Antibody side-chain replacements against a DUF4160 domain-containing protein

The target is a DUF4160 domain-containing protein from Bacteroidota.

Target sequence: MFSYALLEPGCYYLIQEKENAPLMMVHISVASDYCMYVCKYGEEEVMEWKKKTDPIFDIIELLSDNVVRDWQEVYNSTQDTYDYEEDEE

Starting antibody Fv, numbered sequentially along each chain: VH: QVQLVESGGGLIQPGGSLRLSCAVSGFTLINQVMTWVRQAPGKGLEWVSVILLYGITRYADSVVGRFTISRDNSKNTLYLQMNSLRAEDTAVYYCASPKQYWRYRGSFAYWGQGTLVTVSS VL: DIQMTQSPSTLSASVGDRVTITCRASQSISNELAWYQQKPGKAPKLLIYDATSLQSGVPSRFSGSGSGTEFTLTISSLQPDDFATYYCQQYYSLFRYTFGQGTKVDIK

Structure prediction before any mutation:
Amino acid sequence: MFSYALLEPGCYYLIQEKENAPLMMVHISVASDYCMYVCKYGEEEVMEWKKKTDPIFDIIELLSDNVVRDWQEVYNSTQDTYDYEEDEE
Amino acid sequence: QVQLVESGGGLIQPGGSLRLSCAVSGFTLINQVMTWVRQAPGKGLEWVSVILLYGITRYADSVVGRFTISRDNSKNTLYLQMNSLRAEDTAVYYCASPKQYWRYRGSFAYWGQGTLVTVSS
Amino acid sequence: DIQMTQSPSTLSASVGDRVTITCRASQSISNELAWYQQKPGKAPKLLIYDATSLQSGVPSRFSGSGSGTEFTLTISSLQPDDFATYYCQQYYSLFRYTFGQGTKVDIK
Repeated sequence: MFSYALLEPGCYYLIQEKENAPLMMVHISVASDYCMYVCKYGEEEVMEWKKKTDPIFDIIELLSDNVVRDWQEVYNSTQDTYDYEEDEE
Repeated sequence: QVQLVESGGGLIQPGGSLRLSCAVSGFTLINQVMTWVRQAPGKGLEWVSVILLYGITRYADSVVGRFTISRDNSKNTLYLQMNSLRAEDTAVYYCASPKQYWRYRGSFAYWGQGTLVTVSS
Repeated sequence: DIQMTQSPSTLSASVGDRVTITCRASQSISNELAWYQQKPGKAPKLLIYDATSLQSGVPSRFSGSGSGTEFTLTISSLQPDDFATYYCQQYYSLFRYTFGQGTKVDIK
């Protein structure tokens, strides 16, 4: 069992927040004395405050710049994931 | 120990539809990046589609809007739904995966043996 | 798109020869390149990842070198099992993986 206190501000990590949860990339944006502001990259980006004592089931990897770039491109991309009728105007 | 097995290929007329399956054993799909790569007869390899964590998908320009990649985590099976098929879609279709995306990214260590799709009148 | 250009397209070689295959990228891809071997009727087999790292189970006669835009695959002493087609592939761009056109290594 780990906690958010182990994560360094400015870094991206691959974590398993709870047992049996899917792996998730998180970005540690800033830290205060007791809390961290994090971005969680699931189905969508979610920003939230975490206590440094909040648990993490497993910390899998400190992510390299190239993996981060890939995931940033995913969330910045405009290509649809479905067969929609897109407005082409 | 890891095994990928494609199925669902066959002969189809232009404009038709076909669904390919990739049965996966030796790892669970939920934490993996899965890819379809195709090879036209006598030609090179062409990336087709990828499915990422949380079901985010991306497609090659040649197939976007016609093909849909998906997975069923409970069956540990990857799918490629192919609609509006064209002659140029004729190829062997492989499913592929890196060992672990966060270390190996798009270097594909695991491949199926492929399934042939022939689109012909 | 990042274009990958292999040379030569075909080569003829004898068992024991040193074989070198070149792959050039249309822009820098750092070390984010893989090499594959493919035999007729078979799936591609990963040989090298990250330009120089040997995949588990691949014979040590295979080696990769290069970074940026120029990469080579070398087979130090060609064996009968090595007659195949070889592909390079970049994965610098997640959504736009591209392969070289292939290099067929034939028996002389």

However plausible they look, the structures and binding effects here are predictions, not measurements.

Design 1. Arginine in place of VH Ile30, in CDR-H1 of the starting template, reduces predicted binding. Isoleucine rests against target loop residue Pro22, whereas the arginine variant yields no reliable pose. A long, charged side chain probably suits proline's nonpolar ring poorly.

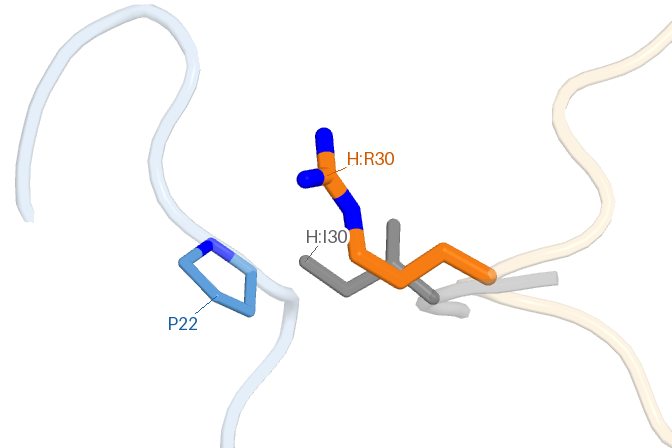
Arginine in place of VH Ile30 near target Pro22, with the old side chain gray, the new one orange and target residues blue. These views use one predicted model apiece and draw its polar contacts as dashes; the text follows the consensus of the predictions, so the two can differ.

Design 2. With glutamate in place of VH Arg105, in CDR-H3, predicted binding is reduced. Arginine lies along Asn66 and Val67 of a target helix and forms a salt bridge with its Asp70, despite the nearby positive Arg69. The variant cannot be placed with confidence, plausibly because glutamate turns attraction to target Asp70 into repulsion.

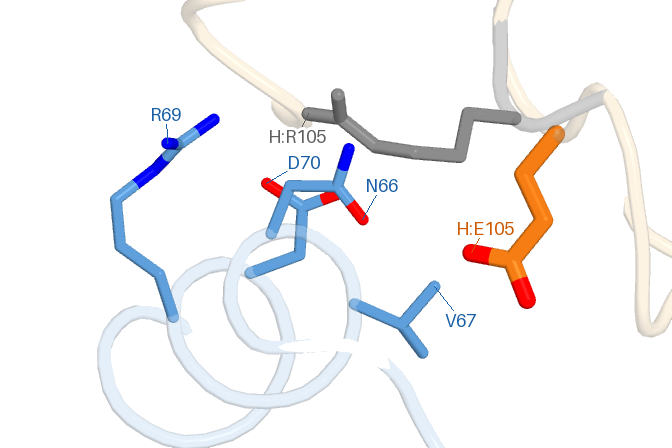
Glutamate in place of VH Arg105, overlaid on the template's pose, with target Asn66, Val67, Arg69 and Asp70.

Design 3. Histidine in place of VH Tyr101, in CDR-H3, lowers predicted binding. Tyrosine leans on target Asp70 and hydrogen-bonds to it. Histidine leaves the pose uncertain, and its smaller, more polar ring may cover this part of the helix less well.

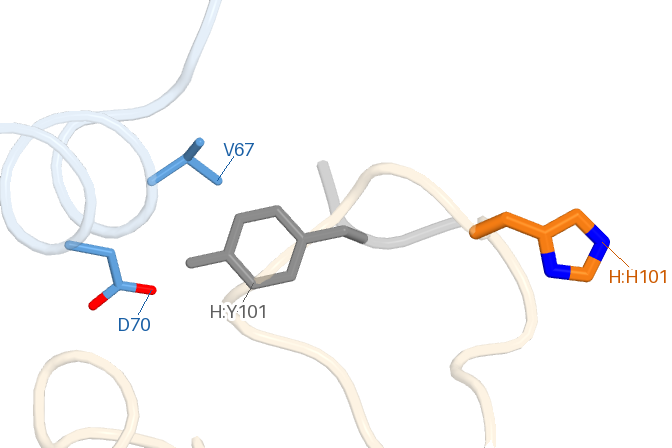
Histidine in place of VH Tyr101, overlaid on the template's pose, with target Val67 and Asp70.

Design 4. Tryptophan in place of VH Tyr54, in CDR-H2, leaves predicted binding essentially unchanged. Tyrosine touches target loop residues Pro22, Gly42 and Glu43 and hydrogen-bonds to the backbone of target Leu23. Tryptophan keeps Gly42 and Glu43 and trades the rest for target Trp71 and Val74. Elsewhere, VH Asn31 loses its hydrogen bond to target Leu23, and VH Ile56 leaves target Tyr75. The new ring contacts seem to offset these losses, and the template keeps tyrosine.

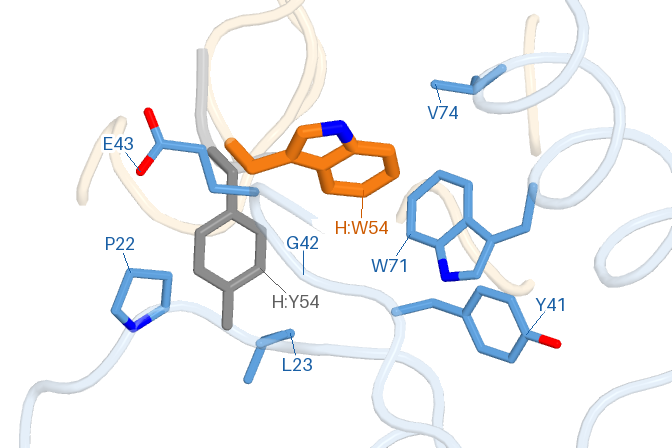
Tryptophan in place of VH Tyr54, with target residues including Pro22, Leu23, Gly42, Glu43, Trp71 and Val74.

Design 5. For asparagine in place of VH Arg103, in CDR-H3, predicted binding is reduced. Arginine makes a salt bridge with Glu61 on a target strand. Short, neutral asparagine cannot supply that pairing, which may explain why no dependable pose emerges.

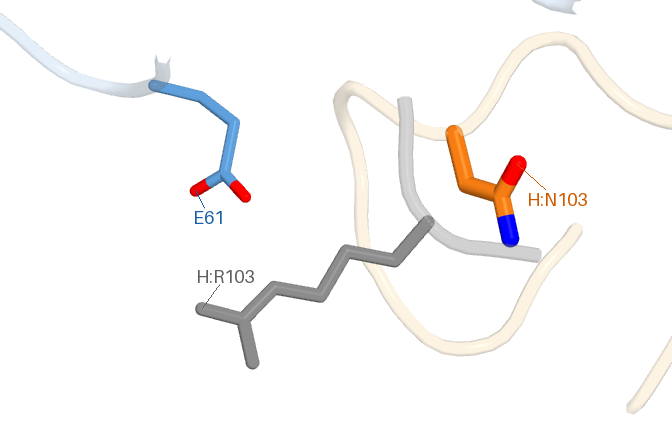
Asparagine in place of VH Arg103, overlaid on the template's pose, with target Glu61.

Design 6. Phenylalanine in place of VH Tyr59, in CDR-H2, makes little difference to predicted binding. Tyrosine hydrogen-bonds to target Gln79 through its own backbone, while phenylalanine has no consistent target contact. VH Trp102 gains target Leu63, VH Ile56 loses target Tyr75, and VL Tyr92 loses a hydrogen bond to target Arg69. The Gln79 bond looks dispensable, and the template stays as it is.

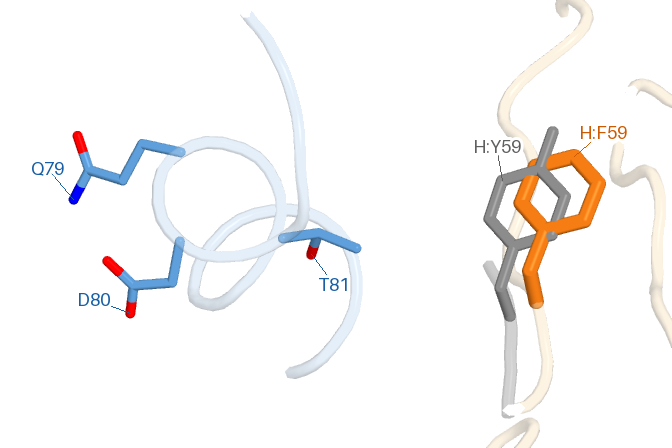
Phenylalanine in place of VH Tyr59, with target Gln79, Asp80 and Thr81.

Design 7. Phenylalanine in place of VH Asn31, in CDR-H1, weakens predicted binding. Asparagine sits against target Leu23 and hydrogen-bonds to its backbone. The variant has no trustworthy pose. Its ring cannot make that bond and may be too bulky beside the target loop.

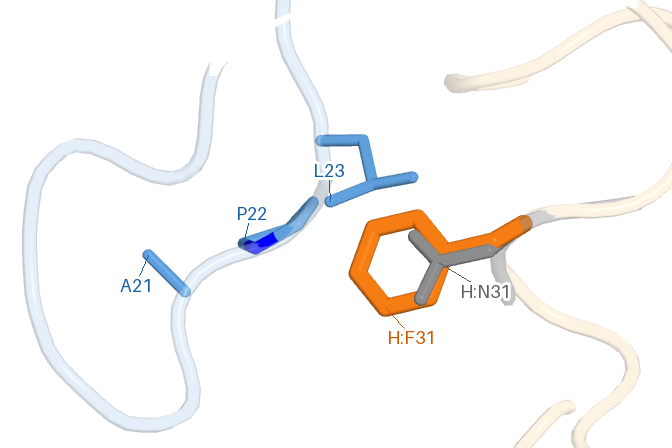
Phenylalanine in place of VH Asn31, overlaid on the template's pose, with target Ala21, Pro22 and Leu23.

Design 8. With methionine in place of VH Arg105, predicted binding is reduced, and the pose is uncertain. Methionine retains much of arginine's length and removes the like charge near target Arg69, but it cannot form the salt bridge to target Asp70. Taken with design 2, this suggests that the salt bridge outweighs the nearby repulsion.

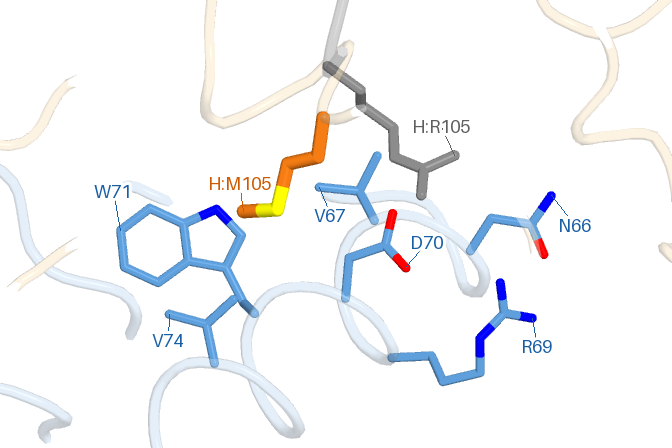
Methionine in place of VH Arg105, with target residues including Asn66, Val67, Arg69 and Asp70.

Design 9. Lysine in place of VH Ile56, in CDR-H2, improves predicted binding. Isoleucine contacts target helix residues Val74 and Tyr75. Lysine keeps both and adds a hydrogen bond to the backbone of target Glu43. Its hydrocarbon stem apparently does isoleucine's job while its amino group reaches the neighboring loop. This design becomes the template.

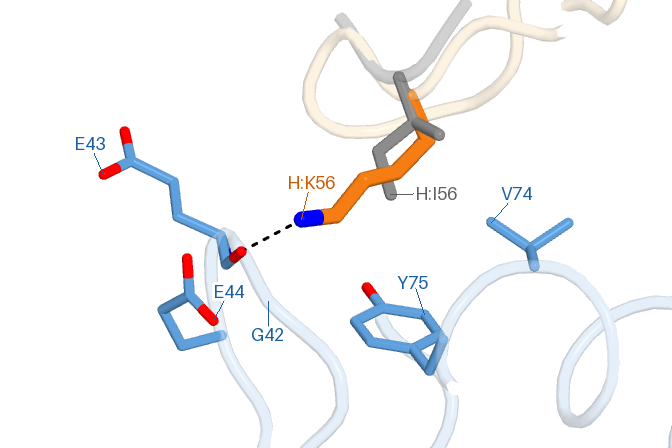
Lysine in place of VH Ile56, with target Gly42, Glu43, Glu44, Val74 and Tyr75.

Design 10. Glutamine in place of VL Tyr92, in CDR-L3, leaves predicted binding about the same. Tyrosine lies against target Arg69 and hydrogen-bonds to it through the VL backbone, whereas glutamine only grazes it. These contacts appear to contribute little, and the replacement is not carried forward.

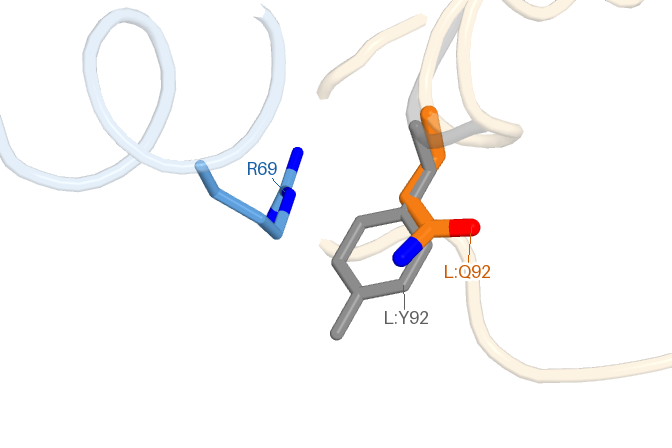
Glutamine in place of VL Tyr92, with target Arg69.

Design 11. With serine in place of VL Leu94, in CDR-L3, predicted binding is improved. Leucine simply abuts target Asp70. Serine keeps that contact, adds a hydrogen bond to it and also touches target Glu73. Meanwhile, VH Tyr101 gains target Val67, and VL Phe95 gains target Trp71. A small hydroxyl group likely suits this acidic patch better than a hydrophobic branch. The template now carries VH Lys56 and VL Ser94.

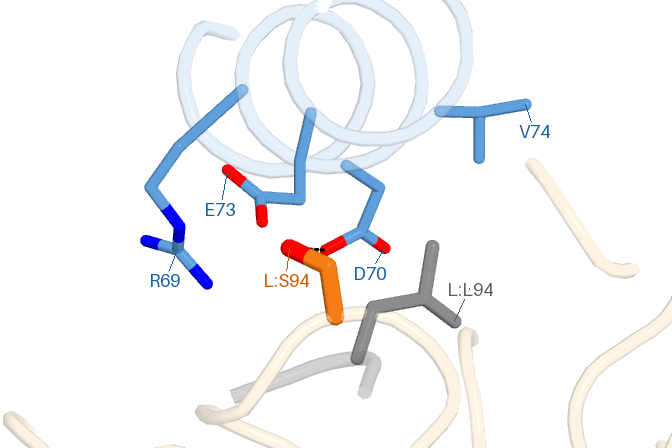
Serine in place of VL Leu94, with target Arg69, Asp70, Glu73 and Val74.

Design 12. Valine in place of VH Tyr54 reduces predicted binding sharply. Valine meets target Gly42 and Trp71 but gives up Pro22, Glu43 and the hydrogen bond to Leu23. VH Leu53 also loses target Leu23. New hydrogen bonds from VH Lys56 to target Tyr82, and between the backbones of VH Thr57 and target Thr81, do not compensate. Valine is probably too small to fill the ring's space.

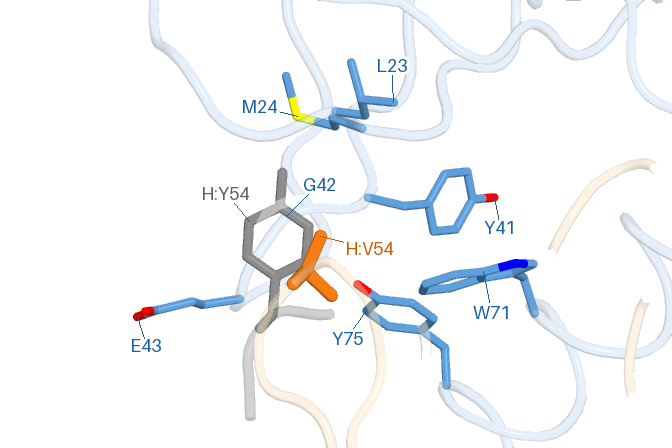
Valine in place of VH Tyr54, with target residues including Leu23, Gly42, Glu43 and Trp71.

Design 13. For leucine in place of VH Tyr101, predicted binding is greatly reduced. In the current template, tyrosine covers target Val67, Asp70 and Trp71 and hydrogen-bonds to Asp70. Leucine holds no lasting contact, the antibody shifts, and VL Tyr92 loses its backbone hydrogen bond to target Arg69. Hydrophobicity without a broad ring seems insufficient here.

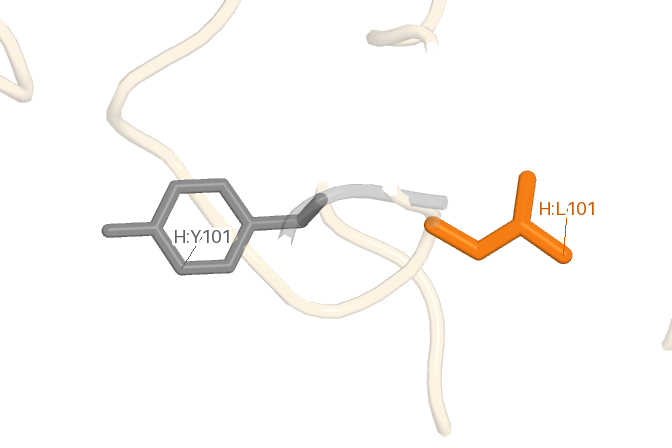
Leucine in place of VH Tyr101, with the earlier antibody overlaid on the new pose and no target residue near enough to draw.

Design 14. With leucine in place of VH Ile30, predicted binding is essentially unchanged. Both isomers touch target Pro22, although VH Leu53 loses target Trp71 in the variant. Alongside design 1, this suggests that nonpolar character matters more than exact branching. The template retains isoleucine.

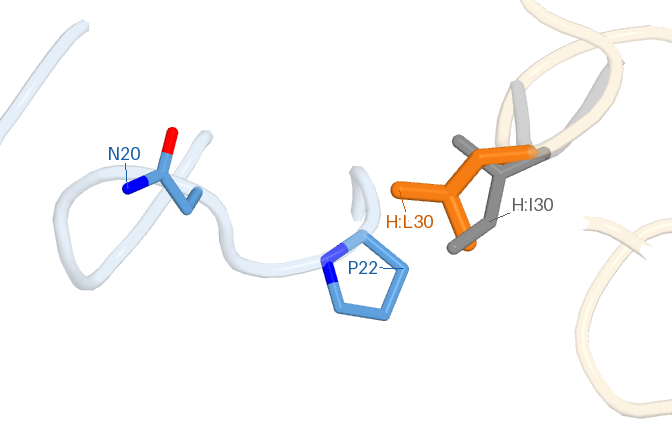
Leucine in place of VH Ile30, with target Asn20 and Pro22.

Design 15. Isoleucine in place of VH Tyr54 causes a large drop in predicted binding. Tyrosine's contacts with the target loops give way to a glancing touch on target Tyr75, and the pose moves. VH Asn31 loses its hydrogen bond to target Leu23, VH Leu53 leaves that same residue, and VH Leu52 leaves target Trp71. Since tryptophan is tolerated and valine is not, a large aromatic ring appears to be what seats this region.

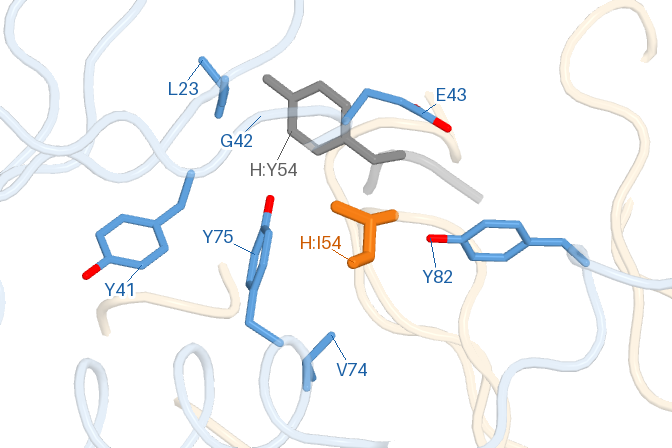
Isoleucine in place of VH Tyr54, with target residues including Leu23, Gly42, Glu43 and Tyr75.

Design 16. Tryptophan in place of VH Tyr101 improves predicted binding greatly. It gives up tyrosine's contact and hydrogen bond with target Asp70, keeps target Val67 and Trp71, and reaches Leu14 on a target strand. The salt bridge from VH Arg103 to target Glu61, seen in the starting design, also returns. Given the histidine and leucine results, broad aromatic coverage of this hydrophobic patch probably matters more than the hydrogen bond. This design becomes the template.

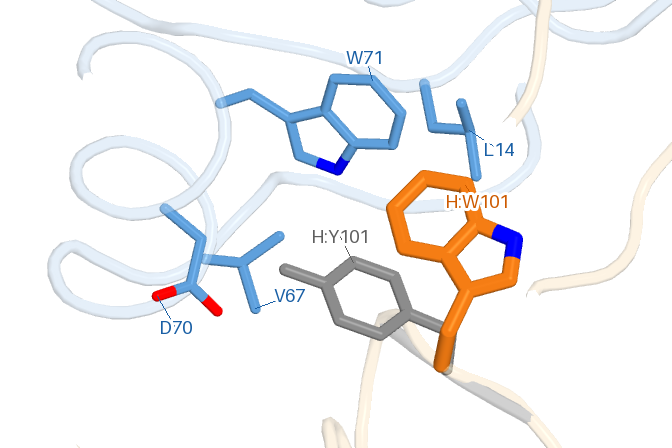
Tryptophan in place of VH Tyr101, with target Leu14, Val67, Asp70 and Trp71.

Design 16 is the best overall, combining VH Lys56, VH Trp101 and VL Ser94. Its modelled interface is confident, and its predicted binding is far better than that of the starting antibody.

Final sequence: VH: QVQLVESGGGLIQPGGSLRLSCAVSGFTLINQVMTWVRQAPGKGLEWVSVILLYGKTRYADSVVGRFTISRDNSKNTLYLQMNSLRAEDTAVYYCASPKQWWRYRGSFAYWGQGTLVTVSS VL: DIQMTQSPSTLSASVGDRVTITCRASQSISNELAWYQQKPGKAPKLLIYDATSLQSGVPSRFSGSGSGTEFTLTISSLQPDDFATYYCQQYYSSFRYTFGQGTKVDIK

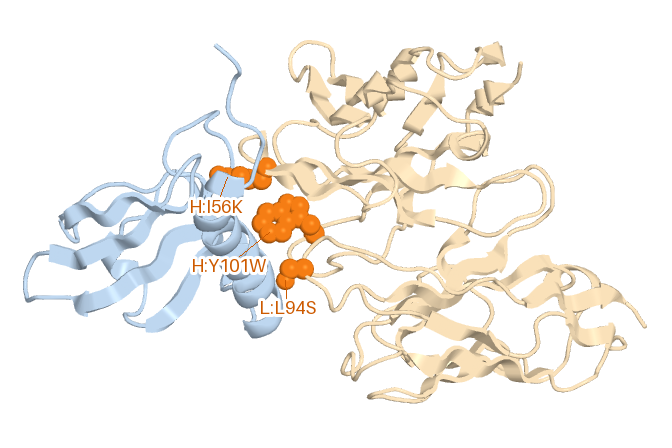
The final complex, with the target pale blue, the antibody pale orange and side chains that differ from the start as orange spheres.

Against this target, the predictions favor large aromatic side chains at two sites: tryptophan at VH 101, over target Leu14, Val67 and Trp71, and tyrosine or tryptophan at VH 54, beside target Gly42 and Glu43. VH Trp102 and VL Phe95 add aromatic contacts, though neither is varied here.

Around these rings, the predictions favor complementary charge and hydrogen bonding: VH Arg103 for target Glu61, VH Arg105 and VL Ser94 for target Asp70, VH Lys56 for the backbone of target Glu43, and VH Asn31 for the backbone of target Leu23. Isoleucine or leucine at VH 30 suits target Pro22, while VH 59 and VL 92 tolerate the replacements tried. The predictions argue against smaller side chains at VH 54 or 101, loss of either CDR-H3 salt bridge, arginine at VH 30 and a bulky ring at VH 31.